Interface edits in a minibinder against a bacterial PilZ domain

The binder covers a largely β-stranded surface of a bacterial PilZ domain-containing protein, where hydrophobic side chains lie among basic ones and the flanking loops carry acidic residues. All structures and binding outcomes described here come from computation, not measurement.

Target sequence: MQRRIFQRIQVDFKVRYFCGDNAYNGTVTDLSENGMFIDTTIDFPFDSNFKLVLPLNDEVINVSAIIKRVVKSKGIYNGIGVELVNLPENYLQFVNKLRLT

Starting binder, 74 residues: MKKFKEFSEDAKEGILLWIAYEIRQKFGISKEYLESIAEEIKEFASKNYSLDDFEAIDKAADELGKKLKKELEQ

Backbone model:
Amino acid sequence: MQRRIFQRIQVDFKVRYFCGDNAYNGTVTDLSENGMFIDTTIDFPFDSNFKLVLPLNDEVINVSAIIKRVVKSKGIYNGIGVELVNLPENYLQFVNKLRLT
Amino acid sequence: MKKFKEFSEDAKEGILLWIAYEIRQKFGISKEYLESIAEEIKEFASKNYSLDDFEAIDKAADELGKKLKKELEQ
Repeated sequence: MQRRIFQRIQVDFKVRYFCGDNAYNGTVTDLSENGMFIDTTIDFPFDSNFKLVLPLNDEVINVSAIIKRVVKSKGIYNGIGVELVNLPENYLQFVNKLRLT
Repeated sequence: MKKFKEFSEDAKEGILLWIAYEIRQKFGISKEYLESIAEEIKEFASKNYSLDDFEAIDKAADELGKKLKKELEQ
């Protein structure tokens, strides 16, 4: 099962994410209940584990994710598609609110 | 605006992880030292009301990092 089963919502949210001993800033440009795409020019290894922290409207969403896709265009890294491993309730509620608007 | 203690345990973990990484990167304070004072970092975070956006968390990390740097230099 490699196809998306949830419609992606276009967003523009800043995210702080952590891989190994390093922290990074990125932008989430689309998301769903089980996935995100993050703009980055950094070439992360496939199957890297991340922790992502999104402070949003009196919530702090903390999710774990794994890289499933790296997107390059004309030899330039454009971002990463990640699959969310743990889906905290506050994240799922946040996604649901976005769908209702 | 939530107080730190009102966040879920996952959210608290994320906030504290962010603060620790910022202090390591900006002030060169070791991971091992920060782990040894994890409860002090939690107490500091508990005094801040607005750790729910990028600037607030970064500002809190800056404030704590400066304090720790001064203490370590004495």

In the starting model, the binder's first helix lies across target Arg16, Phe18, Val53, Pro55 and Val60. Its N-terminal loop meets target Asp58 and Glu59, and its third helix approaches target Lys14 and Val15. Every edit below is to the binder, and each mutant is built on and compared with the running best, initially this design.

1. Asp10→Glu + Ala11→His + Glu22→Pro is predicted to be severely damaging, and no reliable complex emerges. These first-helix residues had provided a backbone hydrogen bond to target Asn62, packing on target Val60 and a salt bridge to target Arg16, respectively. Proline removes that charge and may distort the helix, while histidine may crowd a site that held only a methyl group.

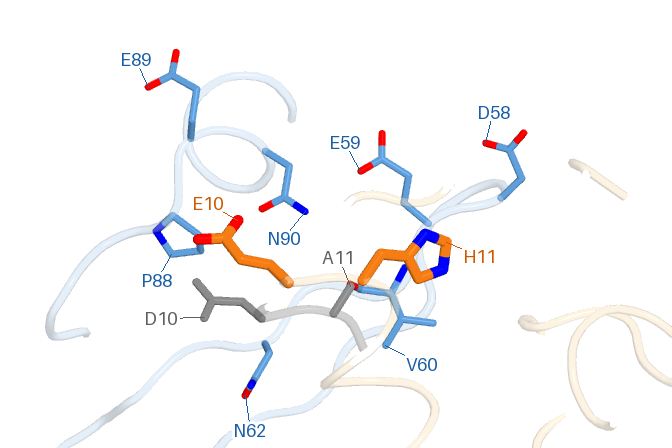
Ala11→His and Asp10→Glu near target Val60, Asn62 and Asn90, with old side chains gray, new ones orange and target residues blue. Only one of the repeated predictions is pictured each time, with dashes for its possible hydrogen bonds; some don't hold up in repeat predictions, and the text doesn't count them.

2. With Asp10→Asn + Ala11→Ser, computed binding goes up, and the mutant becomes the running best. Asn10 keeps the backbone hydrogen bond to target Asn62, packs against that residue and also bonds to its backbone. Ser11 still rests on target Val60 but adds hydrogen bonds to the Val60 backbone and target Asn90. Small, neutral donors seem to suit this strand's available backbone, though the two edits share the credit.

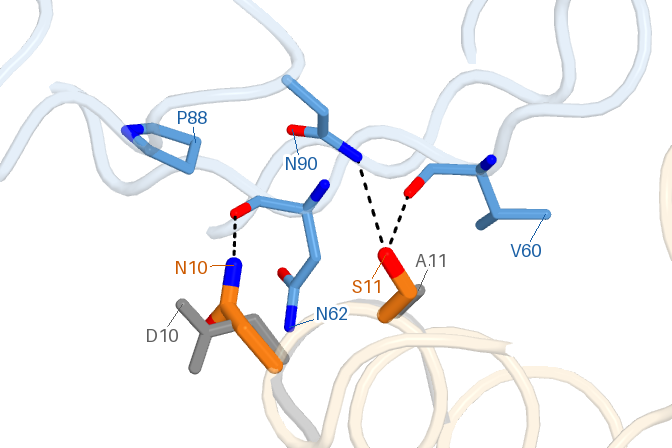
Ala11→Ser and Asp10→Asn beside target Val60, Asn62 and Asn90.

3. Predicted affinity is much lower for Met1→Ile + Tyr21→Glu. Met1 only grazed target Asp58, so the first helix is the likelier source. There Tyr21 lay against target Phe18, Asn22 and Ala23; glutamate trades Asn22 for target Arg16 and puts a charge on a partly hydrophobic patch. Binder Trp18 also loses touch with target Phe18.

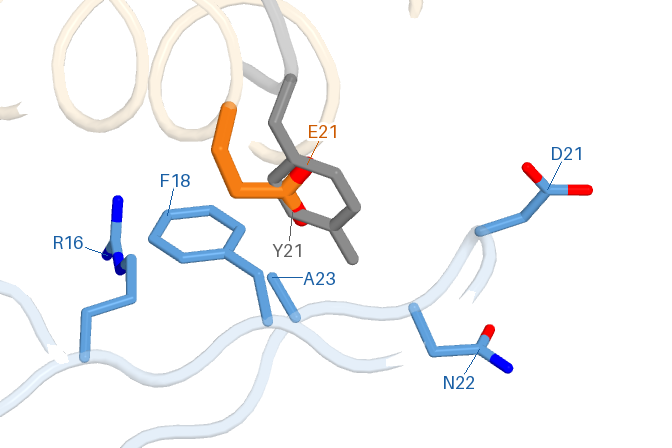
Tyr21→Glu among target Arg16, Phe18, Asn22 and Ala23.

4. Lys26→Asn + Asp52→Trp + Phe54→Trp outperforms the running best in silico and replaces it. The loop edit at 52 removes a negative charge close to target Asp58, leaving a ring that brushes target Pro55 and Val60. On the third helix, Trp54 keeps phenylalanine's packing on target Lys14, Val15 and Pro55 and extends to Arg16 and Asn25. Position 26 makes no lasting contact, so relieved repulsion and broader packing are the plausible causes.

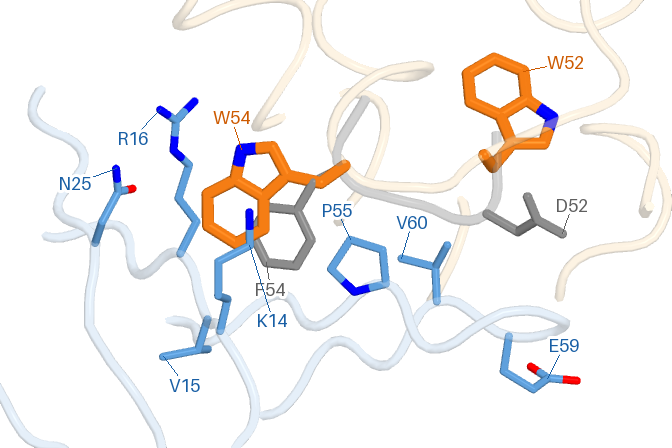
Phe54→Trp and Asp52→Trp with target Lys14, Arg16, Asn25, Pro55 and Val60.

5. Tyr21→His + Trp52→Ile + Trp54→Tyr is predicted to be very harmful. His21 no longer reaches target Asn22, and Ile52 merely skims the target's Leu56–Asp58 loop. Tyr54 bonds to the backbone of target Lys14 but gives up packing on Val15, Arg16 and Asn25. All three side chains shrink, suggesting that one hydrogen bond cannot repay the lost surface.

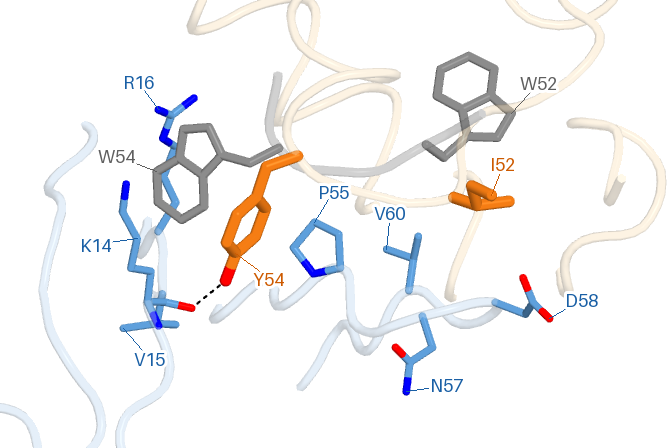
Trp54→Tyr and Trp52→Ile near target Lys14, Arg16, Pro55 and Asp58.

6. Computed binding goes down sharply with Glu13→Asp + Glu22→Asp + Arg24→Tyr, which yields no dependable placement. The glutamates had formed salt bridges with target Lys51 and Arg16, and Arg24 had bonded to the backbone of target Asp21. Aspartate preserves charge but may be too short to reach, and it also favors helices less.

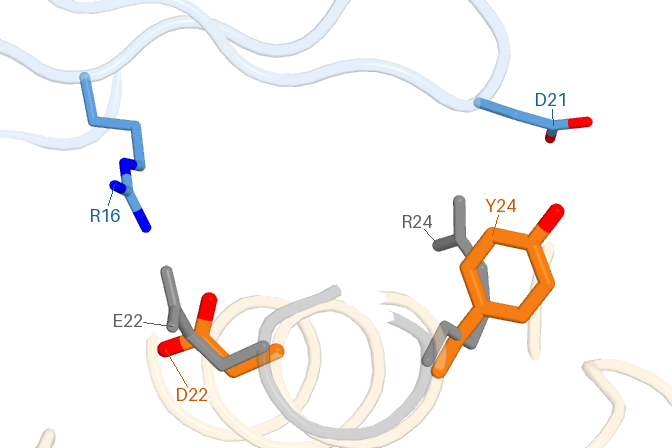
Glu22→Asp and Arg24→Tyr by target Arg16 and Asp21, with the mutant overlaid on the earlier design's pose.

7. Asp53→Thr + Asp58→Met is predicted to be tolerated, with no real gain, and is not kept. Loop position 53 brushes target Pro55 before and after, while third-helix position 58 loses only a glancing contact with target Arg16. Elsewhere, salt bridges to target Lys51 and Asp21 disappear as binder Asn10 and Tyr21 gain hydrogen bonds, changes that may offset each other.

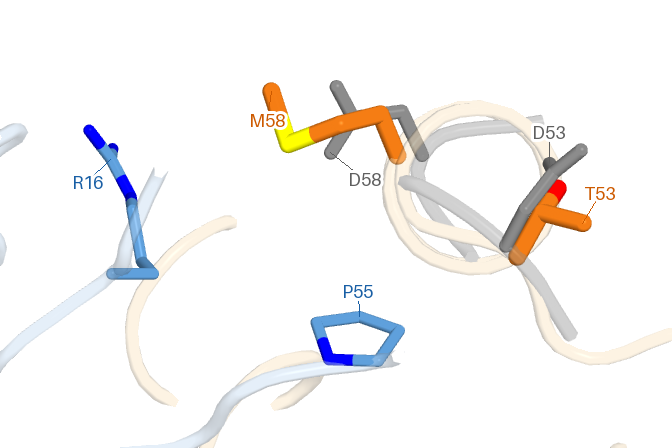
Asp53→Thr and Asp58→Met near target Arg16 and Pro55.

8. Asn10→Asp + Phe27→Tyr + Trp54→Phe underperforms in silico. Position 27 stays away from the target, and the other edits restore starting residues. Asp10 retains only its backbone bond to target Asn62, consistent with a carboxylate's inability to donate hydrogen bonds, and Phe54 falls short of target Asn25.

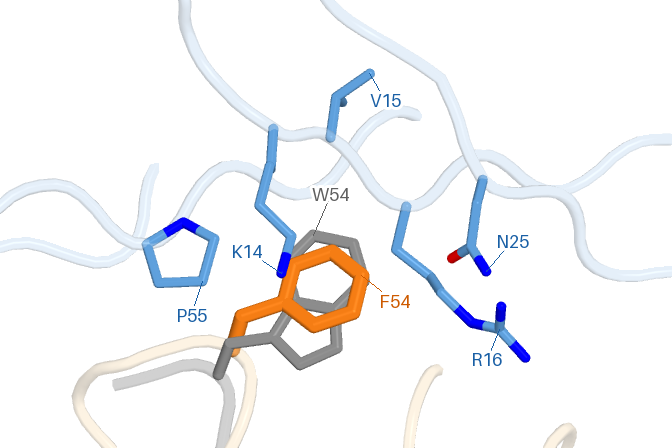
Trp54→Phe against target Lys14, Val15, Arg16, Asn25 and Pro55.

9. Glu32→Lys + Ala45→Leu + Asp53→Thr is predicted to be advantageous and is carried forward. Thr53 now packs on target Asn57, where aspartate only brushed target Pro55, and binder Met1 gains a backbone bond to target Asp58. Because Thr53 brought no gain in mutant 7, the second-helix edits may contribute, perhaps through the fold. Neither has a steady target contact, so the interface explains this result only in part.

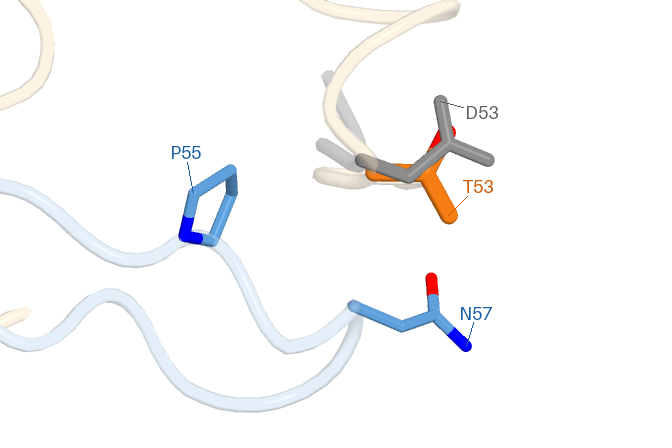
Asp53→Thr beside target Pro55 and Asn57.

10. For Trp52→Asp + Thr53→Asn, predicted affinity is lower. In the running best, Trp52 packs on target Asn57 and Val60 and makes a backbone-to-backbone bond with Asn57. Aspartate instead bonds to the backbone of target Asp58, bringing like charges together, while Asn53 loses threonine's packing on Asn57. This acidic loop appears to prefer an uncharged packing partner.

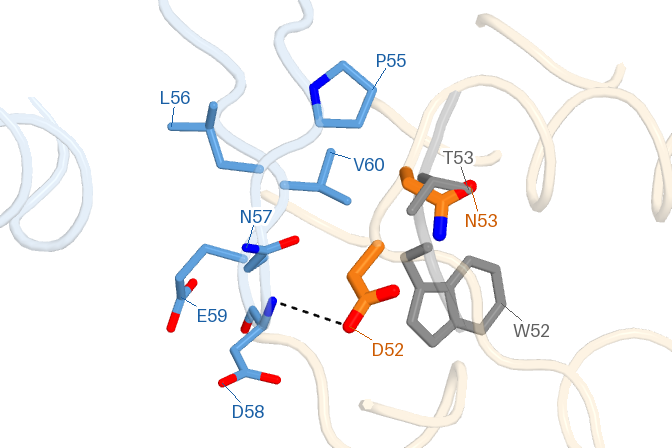
Trp52→Asp and Thr53→Asn along the target segment from Pro55 to Val60.

11. Asn10→Gln + Trp18→Tyr + Arg24→Tyr underperforms by a wide margin in silico. Trp18 had spanned target Arg16, Phe18, Val53 and Pro55, whereas tyrosine touches only Arg16, probably leaving the hydrophobic center underfilled. The longer Gln10 abandons target Asn62 for Asn90, and Tyr24 exchanges a hydrogen bond to the target Asp21 backbone for simple packing.

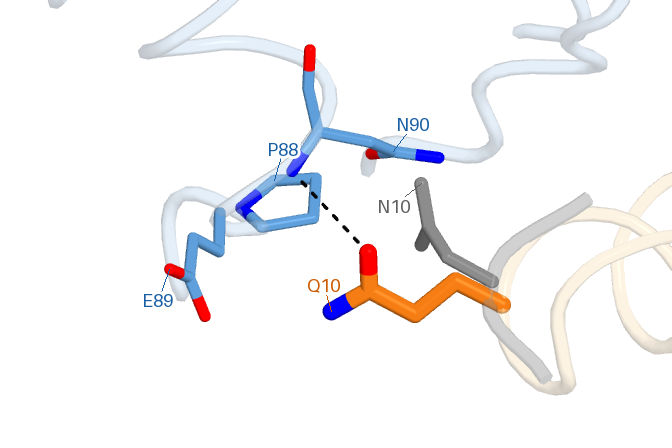
Asn10→Gln near target Pro88, Glu89 and Asn90, with the old binder overlaid on the new pose.

12. Met1→Ile + Phe7→Leu + Glu22→Arg is predicted to be highly damaging. Arg22 turns the salt bridge with target Arg16 into a meeting of positive charges, and a new bridge from binder Asp58 to that arginine evidently does not compensate. In the N-terminal loop, Leu7 hardly reaches the target Asp58–Val60 stretch that phenylalanine covered, and Ile1 loses the backbone bond to target Asp58.

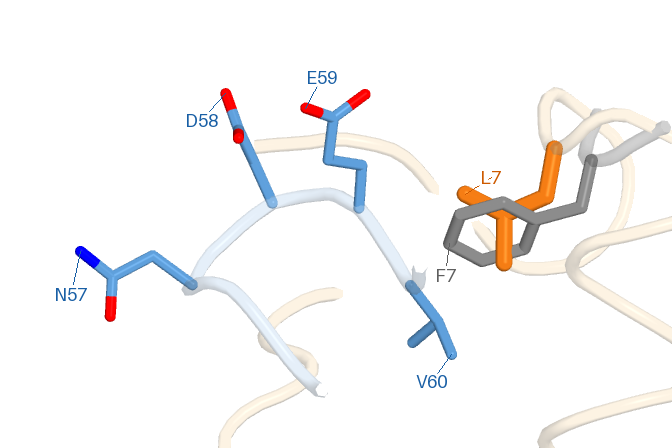
Phe7→Leu facing target Asp58, Glu59 and Val60.

13. Computed binding goes down steeply for Phe7→Ser + Leu17→Phe + Leu51→Met. Phe17 packs on target Phe18 and Lys51 as leucine did, and loop position 51 loses only a marginal contact with target Asn57. The likelier cause is Ser7, which is too small to replace the ring's packing on target Asp58–Val60. Nearby hydrogen bonds from binder Met1, Asn10 and Ser11 also vanish.

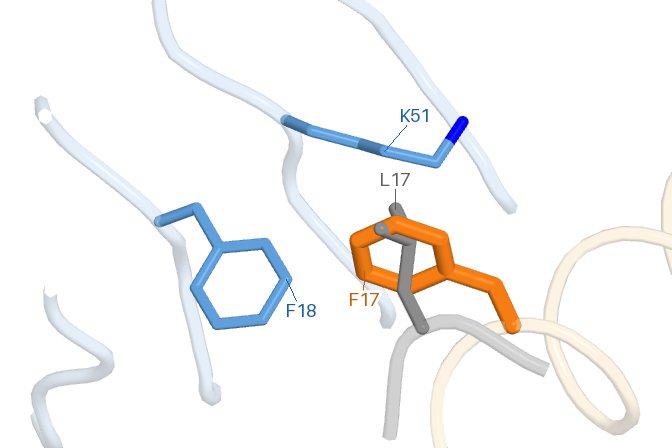
Leu17→Phe beside target Phe18 and Lys51.

14. Glu13→Asn + Trp52→Gln + Trp54→Tyr is predicted to be harmful. Asn13 forfeits the salt bridge to target Lys51 and a hydrogen bond to target Asn62. Gln52 bonds to target Asp58 but leaves Asn57 and Val60, and Tyr54 bonds to target Asn25 but leaves Pro55. Polar contacts again seem a poor exchange for tryptophan's broad packing.

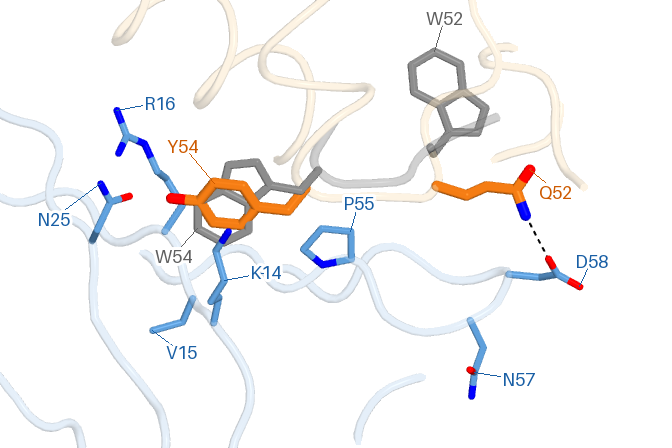
Trp54→Tyr and Trp52→Gln near target Asn25, Pro55, Asn57 and Asp58.

15. Asn10→Asp + Trp52→Asp + Trp54→Phe gives a lower predicted affinity. These reversions weaken the attachment to target Asn62, return a negative charge beside target Asp58 and drop the packing on target Val60 and Asn25 from positions 52 and 54. The result supports the three existing residues as a group without ranking them.

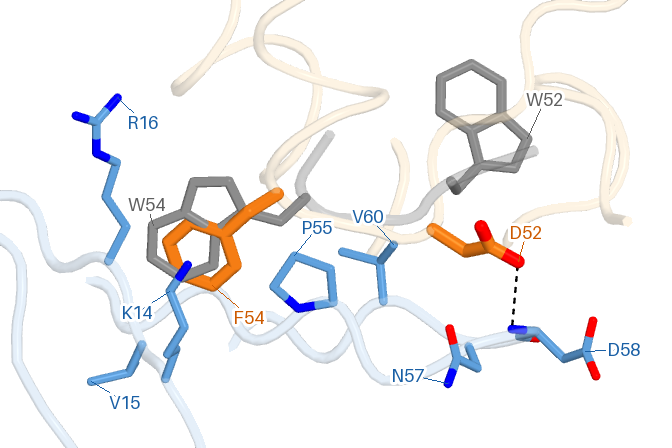
Trp52→Asp and Trp54→Phe with target Arg16, Pro55, Asp58 and Val60.

16. With Asn10→Phe + Glu22→Gln + Ile57→Thr, predicted affinity is far lower. Phe10 packs on target Asn62 and Pro88, but its ring cannot donate a hydrogen bond. Gln22 has glutamate's length without its charge and scarcely meets target Arg16. On the third helix, the smaller, more polar Thr57 loses isoleucine's contact with target Pro55.

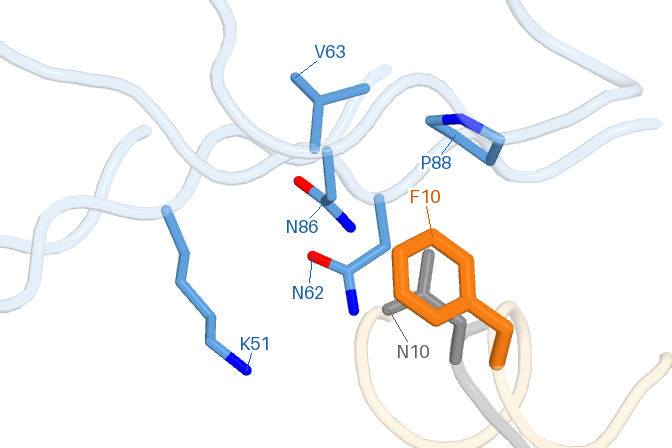
Asn10→Phe near target Lys51, Asn62 and Pro88.

17. Asn10→His + Trp18→Lys + Ile57→Val is predicted to be severely harmful, leaving the binder's position uncertain. The original residues engaged target Asn62, the hydrophobic center and target Pro55, respectively. Lysine is the chief suspect, since it would replace a broad ring with a positive charge close to target Arg16.

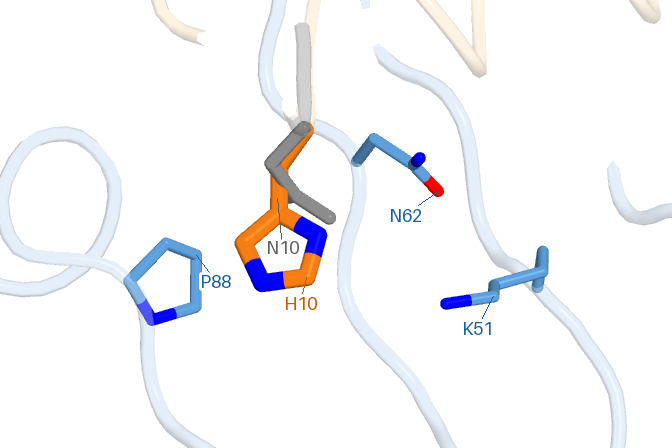
Asn10→His by target Lys51, Asn62 and Pro88, with the mutant overlaid on the earlier design's pose.

18. Under Lys2→Ser + Leu17→Ile, computed binding goes down. Ser2 cannot maintain the salt bridge to target Glu59, and Ile17 keeps target Phe18 but loses Lys51. Its β-branch may alter how the helix sits, since neighboring binder Trp18 shifts from target Pro55 toward Tyr17 and Ala23.

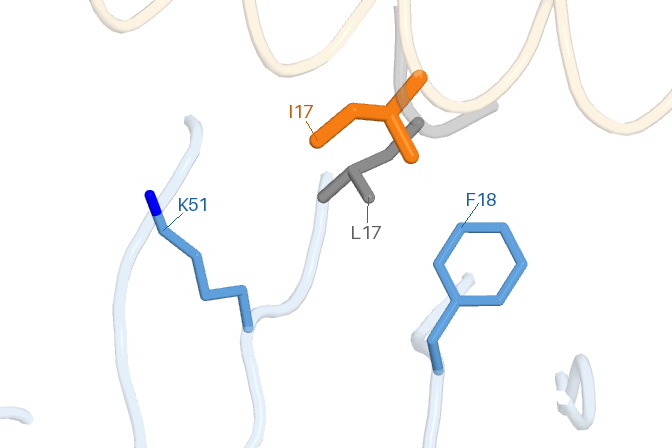
Leu17→Ile against target Phe18 and Lys51.

19. Phe7→His + Tyr21→Asp underperforms greatly in silico, and no credible binding arrangement is found. Phe7 had covered target Asp58–Val60, and Tyr21 had covered target Phe18, Asn22 and Ala23. Both replacements are smaller and more polar, and aspartate may also be repelled by target Asp21.

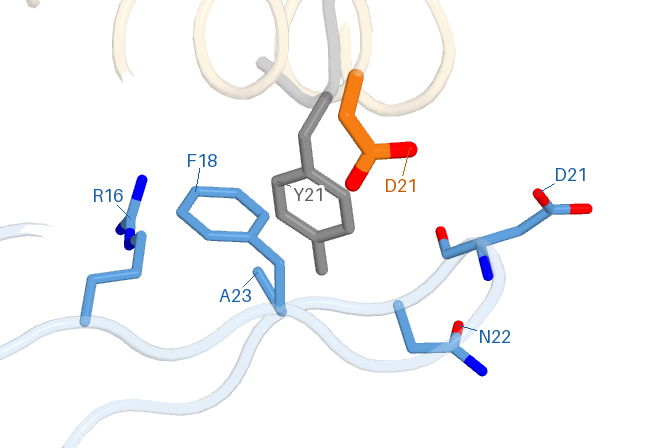
Tyr21→Asp near target Phe18, Asp21, Asn22 and Ala23, with the mutant overlaid on the earlier design's pose.

The best design overall is mutant 9, which accumulates Asp10→Asn + Ala11→Ser + Lys26→Asn + Glu32→Lys + Ala45→Leu + Asp52→Trp + Asp53→Thr + Phe54→Trp. Its interface is modelled with confidence, and its predicted affinity is far higher than that of the starting design.

Final binder: MKKFKEFSENSKEGILLWIAYEIRQNFGISKKYLESIAEEIKEFLSKNYSLWTWEAIDKAADELGKKLKKELEQ

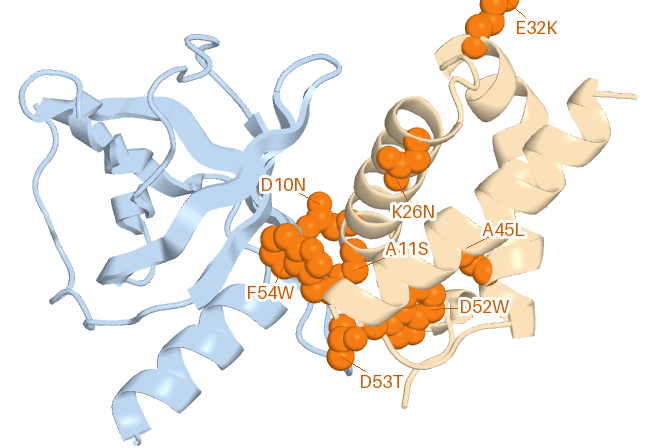
The final complex, with the target pale blue, the binder pale orange and side chains that differ from the start shown as orange spheres.

The predictions favor a binder that covers this surface with large aromatic side chains, although edits were always made in combination and individual contributions remain inferences. Binder Trp18 fills the center around target Phe18, Val53 and Pro55, supported by binder Leu17, Tyr21 and Ile57. Binder Trp54 spans target Lys14–Arg16, Asn25 and Pro55, while binder Phe7 and Trp52 cover the target's Asn57–Val60 stretch. Along target Val60 and Asn62, the preference is for small, neutral hydrogen-bond donors, here binder Asn10 and Ser11. Around the rim, the models favor long, complementary charges, above all binder Glu22 against target Arg16, with binder Glu13 against target Lys51 and binder Lys2 against target Glu59. They argue against shrinking the aromatic residues, placing charges at binder positions 18 or 21, putting an acid at binder position 52 beside target Asp58, and shortening, neutralizing or reversing the charged side chain at binder position 22.